A binder for the halobacterial output domain-containing protein from Natrialba has to meet a chemically mixed surface. At this site, hydrophobic side chains on helices, strands and loops lie among acidic groups and an arginine, so covering one kind of residue means approaching the other.

Target sequence: MDSELGQQKNARTASSTTVHREFELSRSASLAAIETVATAADCDPTELVPLYEVIDPDALDALFGSQSDLADPETRISFGYEGFSVIMARHGQKLTVKASQQAE

Starting nanobody sequence: QVQLQESGGGLVQAGGSLRLSCAASAAVSSFSYVGWYRQAPGKERAAAAAALGGITVNAADSVKGRFTISRDNAKNTVYLQMNSLKPEDTAVYYCAALTRYDKSRPYWGQGTQVTVSS

Predicted complex (target, then binder):
């Protein structure tokens, strides 16, 4: 049973799993990515490969930080993690994270 | 504490390539974040590309696939390779970095002008 506020926007199909989440920018972007992928994989976040083996989590947090001189309010990146294509985007004061299952 | 200095800007024709350098006074391997930003006349400074570990991400759709960040640890230098340049890429380009030791303080370079002519 999904209890997350953003779960009503989840698109689940017979052929693939896609999870969409929205987060406040006060939330760590690296944690948002981990939580979204764990939800898509239907597993405990501790079962995932550590994020730093795939992408620099400090860099992710810097790029999407809410009060950072480095953050751009309209930015979008993508990367692969645990068999998912992860797309992260900032739109103003919101961070969106989409995890789509890559081809098996 | 950390000093960054860009170089390599200049005038280039549309379709051309240019490589910018960002020399650092500290080991570039200690940077948890490296980004290249640009400010066009009359516009706010905006992210163009960032390095997230060994992966370059193009932070603006307008540069997708055209910009690549690399590092040379021996020379303490970060590079921005810009290909297929367009007049709208005309801007002052800045490198910026965070160290793993002080994540609250970004360091900025002084900027280098890139001008892309038609």
């Amino acid at each position: 049973m999904d209890s997350e506020l953003g779960q009503q926007k989840n698109a689940r199909t017979a052929s693939s799993t896609t999870v969409h989440r929205e987060f406040e920018l006060s939330r760590s972007a690296s944690l948002a990515a981990i939580e979204t992928v764990a939800t898509a994989a239907d597993c405990d976040p501790t079962e995932l490969v550590p994020l730093y083996e795939v992408i620099d989590p400090d860099a992710l947090d810097a790029l999407f930080g809410s009060q950072s001189d480095l953050a751009d309010p309209e930015t979008r990146i993508s990367f692969g993690y645990e068999g998912f294509s992860v797309i992260m985007a900032r739109h103003g004061q919101k961070l969106t994270v989409k995890a789509s299952q890559q081809a098996e | 504490q950390v000093q960054l200095q860009e170089s390599g800007g200049g005038l280039v024709q549309a379709g051309g390539s240019l490589r910018l350098s960002c020399a650092a006074s500290a080991a570039v391997s200690s940077f948890s974040y490296v980004g290249w930003y640009r400010q066009a006349p009359g516009k706010e400074r905006a992210a163009a590309a960032a390095a997230l570990g060994g992966i370059t991400v193009n932070a603006a759709d307008s540069v997708k696939g055209r910009f690549t960040i690399s590092r040379d640890n021996a020379k303490n230098t970060v590079y921005l390779q810009m290909n297929s340049l367009k007049p709208e890429d005309t801007a002052v380009y800045y490198c910026a970095a965070l160290t793993r030791y002080d994540k609250s303080r970004p360091y900025w370079g002084q900027g280098t002008q890139v001008t892309v002519s038609s």

All structures and binding effects described here were predicted, and none was measured. Residues are numbered sequentially along each chain, without an antibody numbering scheme.

In the starting model, the nanobody's second binding loop, CDR2, lay against target Ile55, Ala59, Leu60 and Ile77. Binder Tyr33, Tyr37, Leu98, Pro106 and Trp108 surrounded target Leu70, a loop residue. Each design made one swap in the current lead, initially this starting sequence.

The first swap, A59H, replaced a CDR2 alanine that only grazed target Thr75 and Arg76. With A59H, the modelled complex seemed more tightly bound, and this design became the current lead. Histidine rested against Thr75, perhaps bridging a gap too wide for alanine. Elsewhere, binder Leu52 and Ile55 gained contact with target Ile77, and binder Val57 with target Leu63, while binder Tyr33 lost target Ala59 and Ala62.

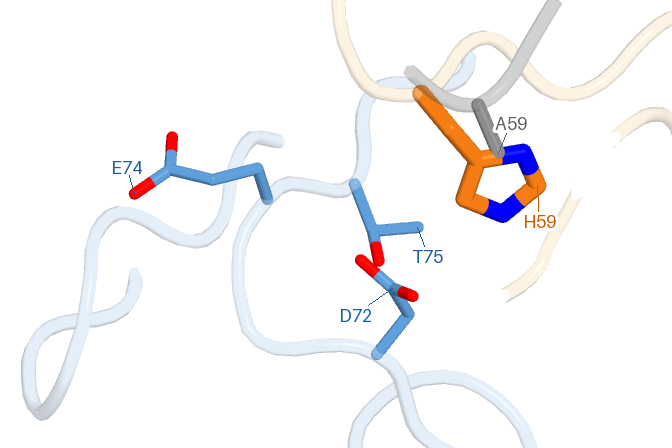
A59H near target Asp72, Glu74 and Thr75 (blue), with the old binder laid onto the new pose, the old side chain gray and the new one orange. In every panel, a dashed line is a polar contact in that particular model; only those that persist from model to model count as bonds in the text.

Next door in CDR2, N58D changed an asparagine whose backbone hydrogen-bonded to that of target Arg76. The predicted consequence was improved binding, and the swap was carried forward. Aspartate kept the backbone bond and also packed against the arginine, whose positive charge probably favored an acidic neighbor.

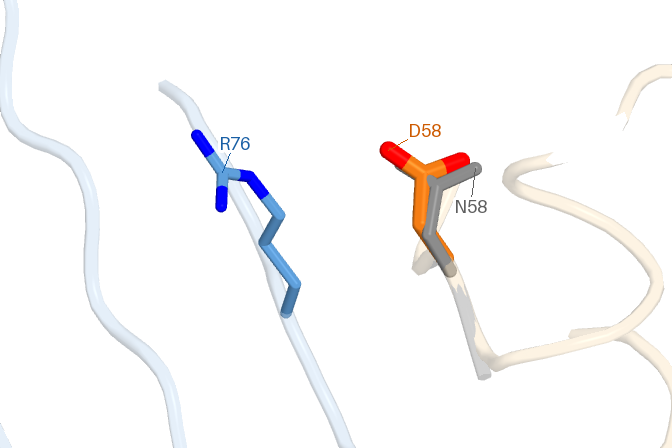
N58D beside target Arg76.

In CDR3, P106M replaced a proline that lay against target Leu70. This swap sharply lowered predicted affinity and was dropped. Methionine still touched Leu70, and binder Leu52 gained target Leu63, but the hydrogen bonds from binder Tyr37 to the Leu70 backbone and from the binder's Ala47 backbone to target Asp72 disappeared. Methionine may have shifted the target loop relative to the framework.

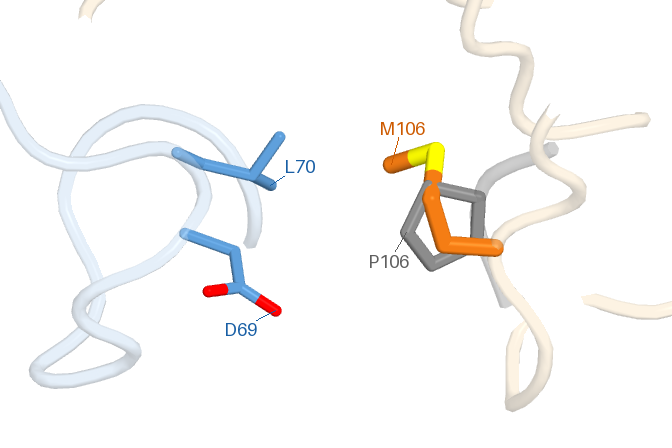
P106M with target Asp69 and Leu70.

S32F put an aromatic ring in CDR1, where serine had only brushed target Asp56 and Ala59. In predicted binding, the variant was severely impaired. Phenylalanine made fuller contact with both residues, so lost contacts did not explain the result. One possibility is that the ring screened the aspartate from water without offering a polar partner.

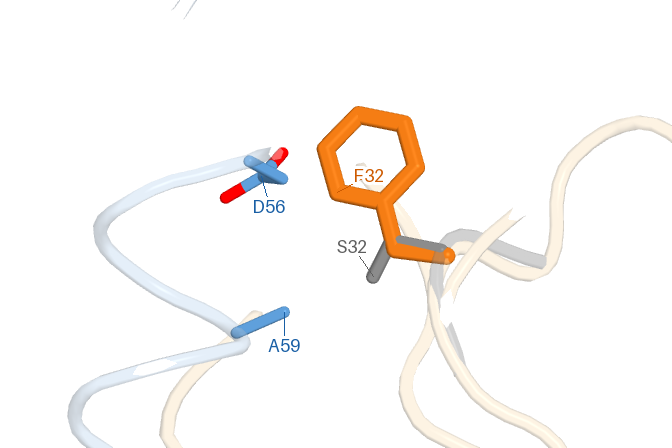
S32F near target Asp56 and Ala59.

Y33Q exchanged the neighboring CDR1 tyrosine, which contacted target Leu63 and Leu70, for glutamine. The variant lost much of its predicted affinity. It could not be placed reliably on the target, leaving its contacts unknown, but a small polar amide was probably a poor substitute for a broad ring against leucines.

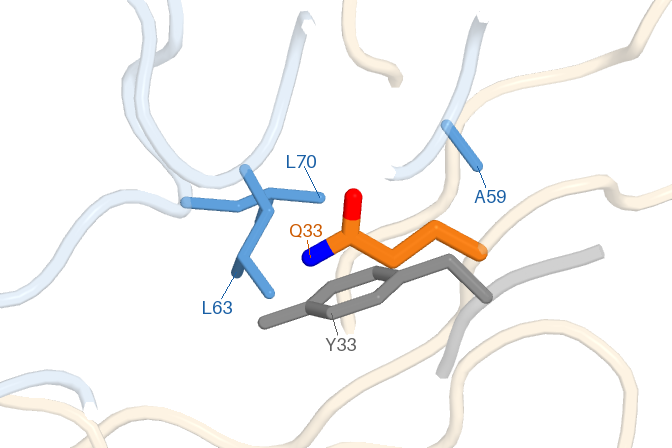
Y33Q with target Ala59, Leu63 and Leu70.

H59K revisited the CDR2 histidine, which in the current lead touched target Asp72 and Thr75. With H59K, the modelled complex seemed far more loosely bound. Lysine only skimmed target Leu63, Asp72, Glu74 and Thr75. A positive charge near acidic residues apparently could not make up for the fit of the ring.

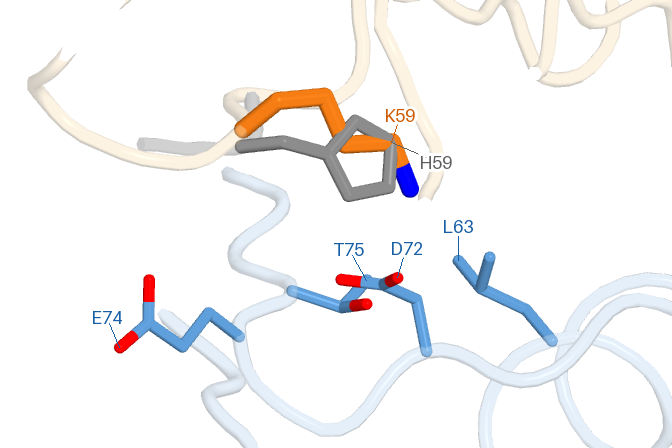
H59K among target Leu63, Asp72, Glu74 and Thr75.

I55F enlarged the binder's Ile55, a CDR2 residue that met the target's own Ile55 and Ile77. Predicted binding held about level, and the current lead stayed. Phenylalanine kept those partners and reached target Phe79, while binder Asp58 lost its packing against target Arg76. The gain and loss may have offset each other.

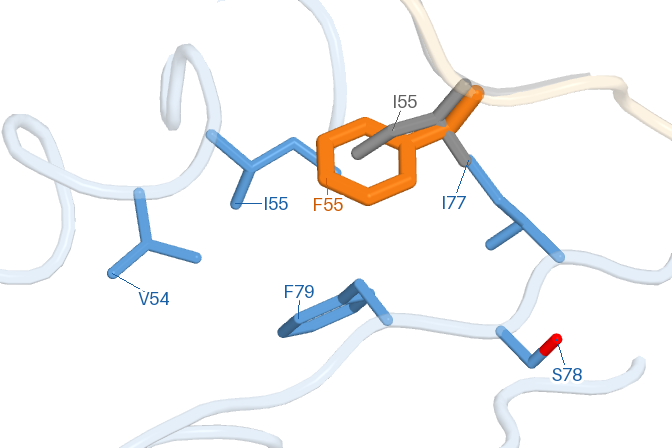
I55F near target Ile55, Ile77 and Phe79.

L52W altered the CDR2 leucine that sat against target Ile55, Ala59, Leu60 and Ile77. The swap greatly lowered computed affinity, and no dependable arrangement of the complex emerged. Although tryptophan is hydrophobic like this patch, it was probably too bulky for the space.

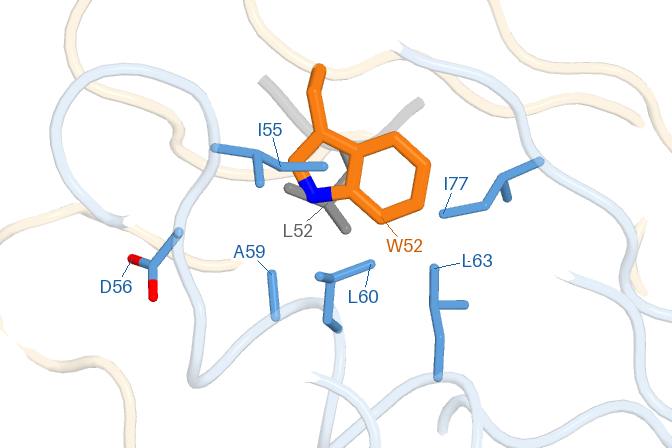
L52W among target Ile55, Ala59, Leu60 and Ile77.

P106N put a short amide in place of the CDR3 proline beside target Leu70. As for predicted binding, the variant was essentially unchanged, and it was not kept. Asparagine touched Leu70 and Asp69 of the target, and both it and binder Trp108 hydrogen-bonded to Asp69, but binder Leu98 lost contact with Leu70. Surface hydrogen bonds compete with water, which may have limited their value.

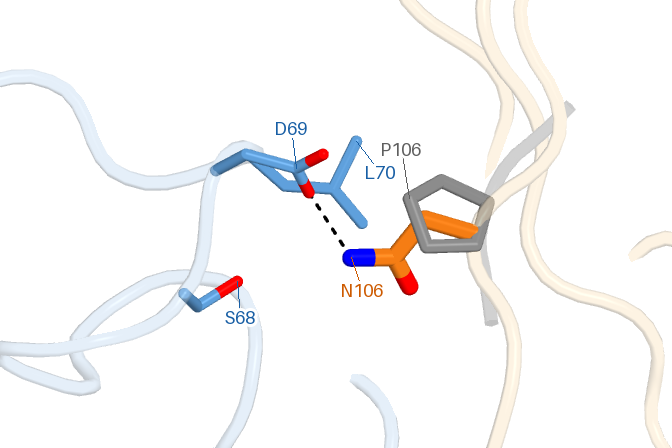
P106N with target Ser68, Asp69 and Leu70.

S104T added a methyl group to a CDR3 serine that had no consistent partner on the target. The variant roughly kept its predicted affinity, and serine was retained. Threonine found no lasting contact either, which likely explained the indifference.

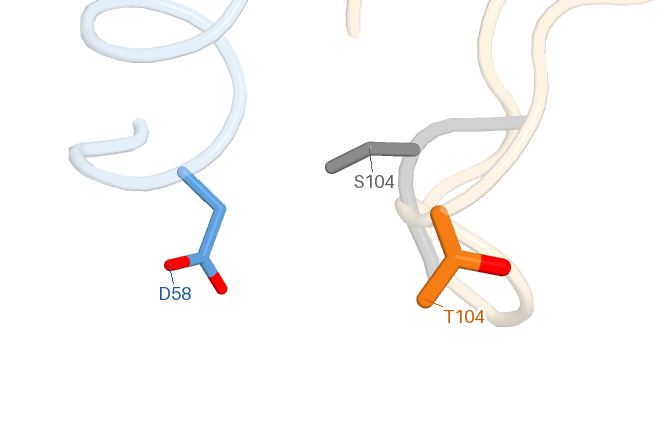
S104T shown with target Asp58.

Y33R replaced the CDR1 ring lying against target Leu63 and Leu70 with arginine. With Y33R, the complex was predicted to be much more loosely bound, and its geometry was uncertain. Taken with the glutamine result, this suggested that the leucines needed the tyrosine's aromatic surface more than a flexible chain with a polar tip.

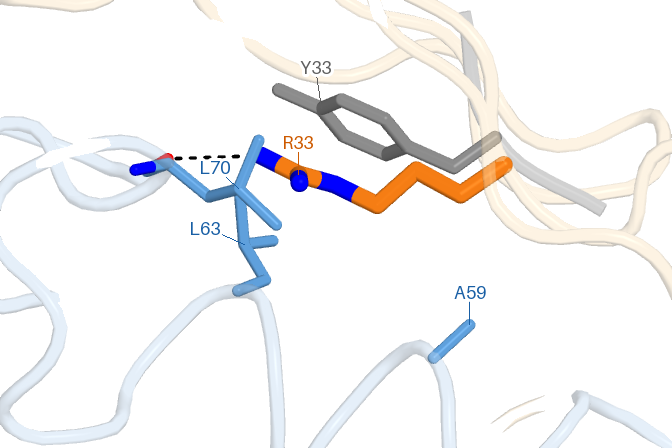
Y33R near target Ala59, Leu63 and Leu70.

H59S shortened the CDR2 residue that contacted target Asp72 and Thr75. Here the computed consequence was worse binding. Serine made only glancing contact with target Glu74. Like the original alanine, it was probably too short, while the lysine result implied that length alone was insufficient.

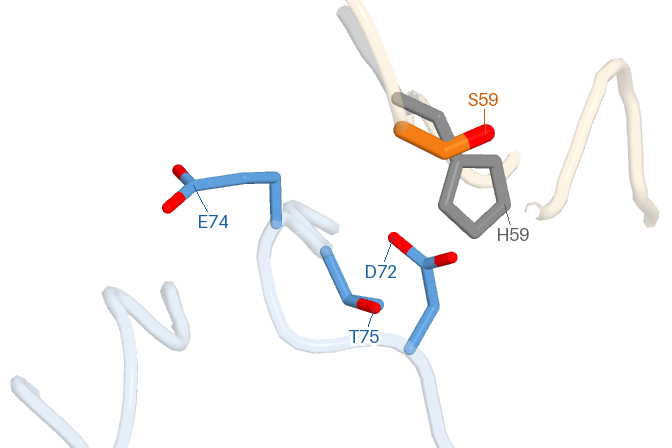
H59S beside target Asp72, Glu74 and Thr75.

L98I moved the side-chain branch of a CDR3 leucine that touched target Ala59 and Leu70. This lowered predicted affinity, so leucine stayed. Isoleucine kept Leu70 but lost Ala59, and a new hydrogen bond from binder Ser32 to target Asp56 evidently did not compensate. Branching nearer the backbone may have reduced the side chain's useful reach.

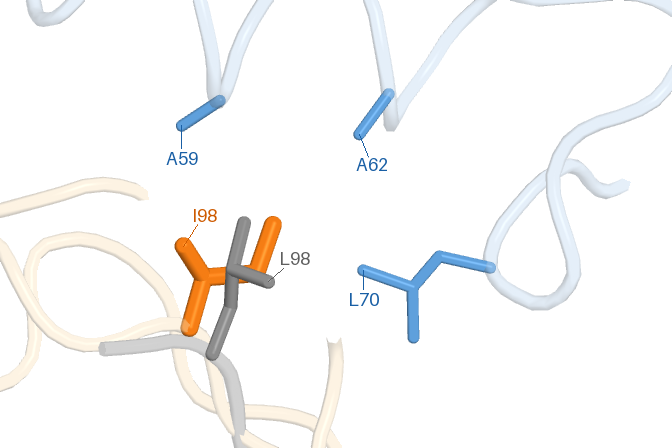
L98I with target Ala59, Ala62 and Leu70.

L52E introduced an acid where the CDR2 leucine met target Ile55, Ala59, Leu60 and Ile77. In terms of expected binding, the variant was badly impaired, with no trustworthy placement on the target. Burying a carboxylate among nonpolar groups, close to target Asp56, would probably be costly.

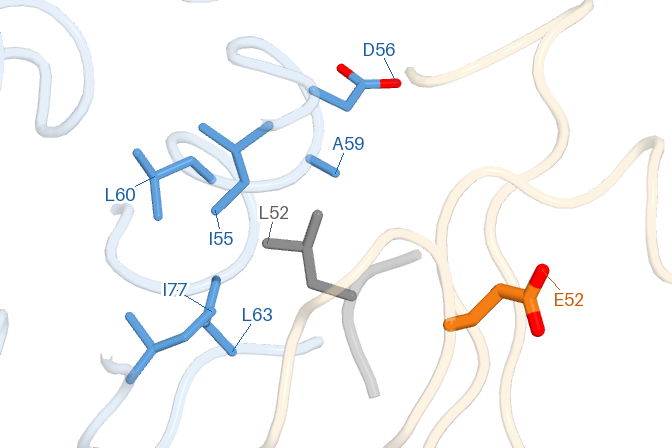
L52E laid onto the earlier design's pose, near target Ile55, Asp56, Ala59, Leu60 and Ile77.

L52I exchanged that same leucine, on the same hydrophobic patch, for its isomer. The variant gained predicted affinity and became the current lead. Isoleucine touched target Ile55, Ala59, Leu60 and Ile77 just as leucine had, so the contacts did not explain the gain. Its shape may have fitted more closely or steadied the CDR2 backbone.

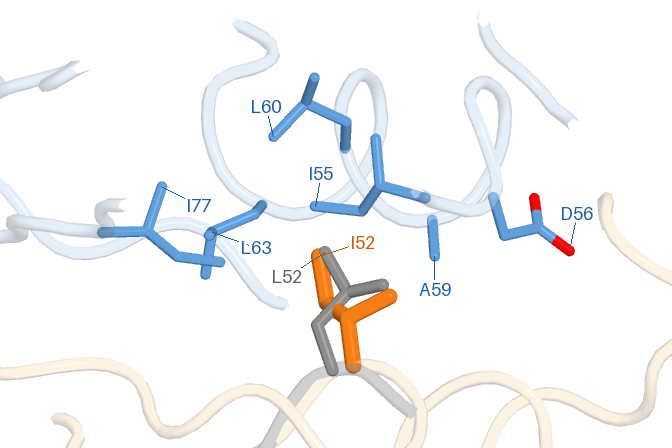
L52I among target Ile55, Ala59, Leu60 and Ile77.

L98V trimmed the CDR3 leucine, which now rested against target Leu70. With L98V, the modelled complex seemed far less tightly bound. Valine scarcely reached Leu70, and binder Ala47 and His59 both lost packing against target Asp72. Valine branches early like isoleucine and is shorter still, supporting the inference that this position needed leucine's reach.

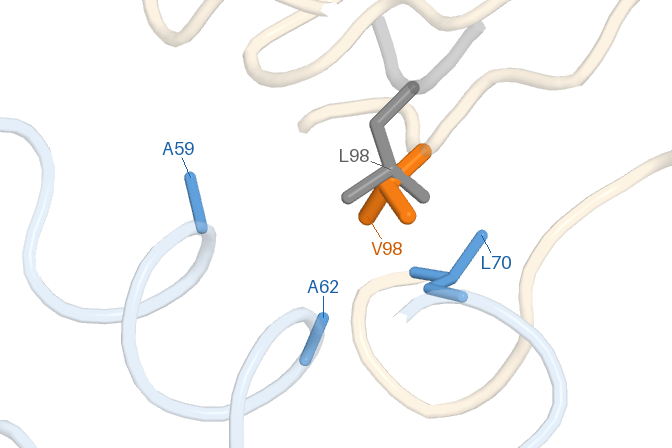
L98V near target Ala59, Ala62 and Leu70.

I52P placed proline where the CDR2 isoleucine contacted target Ile55, Ala59, Leu60 and Ile77. Predicted binding worsened greatly, and the binder's position could not be established. Proline offers less reach, restricts the backbone and lacks an amide hydrogen, any of which could have disrupted the fit.

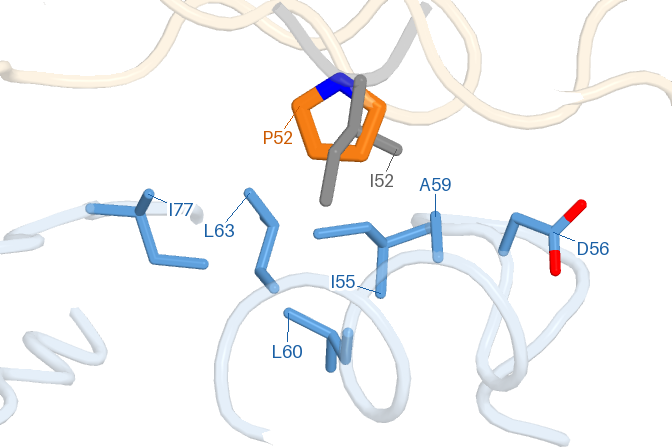
I52P with target Ile55, Ala59, Leu60 and Ile77.

P106Q brought a longer amide to the CDR3 proline's position against target Leu70. The swap left computed affinity about the same and was not adopted. Glutamine kept Leu70 and hydrogen-bonded to target Ser68, while binder Ala60 gained contact with target Glu74. Since both amides were tolerated, neither the loss of proline nor length alone seemed to account for the methionine result.

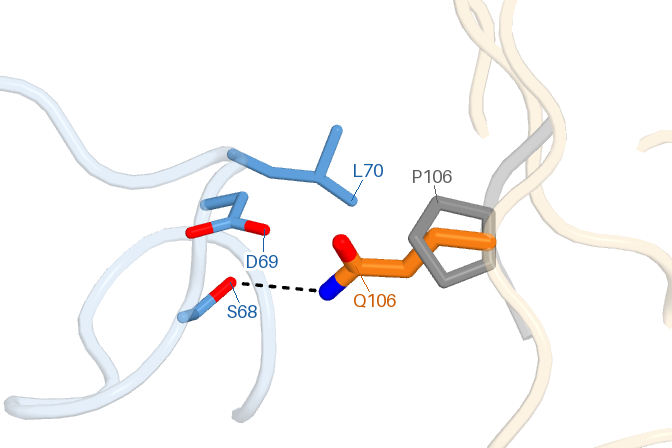
P106Q beside target Ser68, Asp69 and Leu70.

V57D replaced the CDR2 valine that lay against target Leu63 and Ile77 with aspartate. The variant suffered a large loss of predicted affinity and yielded no reliable bound structure. As with glutamate at binder position 52, the likely cost was stripping water from a charge to set it against hydrophobic side chains.

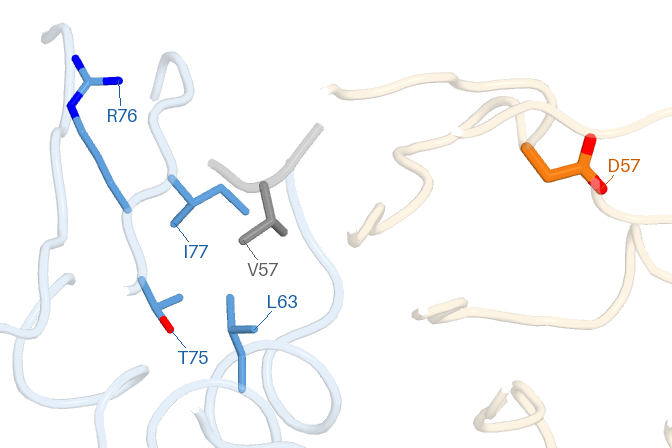
V57D laid onto the earlier design's pose, near target Leu63, Thr75, Arg76 and Ile77.

The best design overall carried A59H, N58D and L52I. It was predicted to bind far better than the starting nanobody, and its interface was modelled with confidence.

Final sequence: QVQLQESGGGLVQAGGSLRLSCAASAAVSSFSYVGWYRQAPGKERAAAAAAIGGITVDHADSVKGRFTISRDNAKNTVYLQMNSLKPEDTAVYYCAALTRYDKSRPYWGQGTQVTVSS

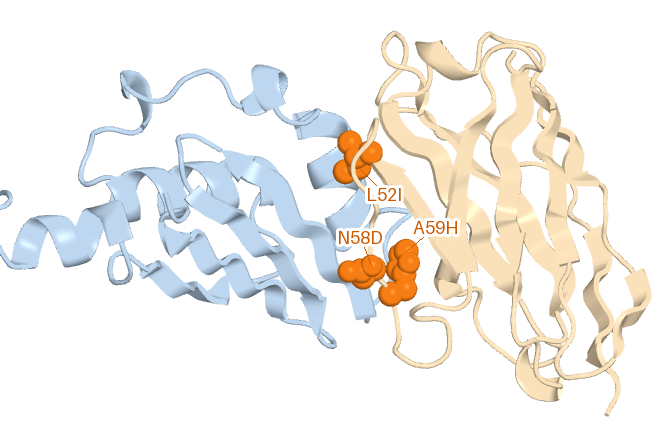
The final complex, with the target pale blue, the binder pale orange and the side chains changed by A59H, N58D and L52I as orange spheres.

For this target, the predictions favored closely fitted hydrophobic side chains in two areas. On the patch formed by target Ile55, Ala59, Leu60, Leu63 and Ile77, they favored medium-sized aliphatic residues in CDR2: isoleucine over leucine at 52 and valine at 57, with either isoleucine or phenylalanine at 55. Around target Leu70, they favored the ring of binder Tyr33 and the reach of Leu98, while position 106 accepted proline or an amide. Framework Tyr37, Ala47 and Trp108 also held this target loop, though they were never varied.

Along the target's strand, the predictions favored binder His59 against Thr75 and nearby Asp72, and binder Asp58, which formed a salt bridge with target Arg76 in the final model. Binder Lys103 paired with target Asp56 and Asp58 in that model, but no swap tested its contribution. The choices to avoid, according to the predictions, were acids at binder positions 52 and 57, tryptophan or proline at 52, phenylalanine at 32, flexible polar chains at 33, lysine or small residues at 59, early branching at 98 and methionine at 106. Extra contacts alone did not ensure better predicted binding, which seemed to depend on each side chain's shape and polarity suiting its neighbors.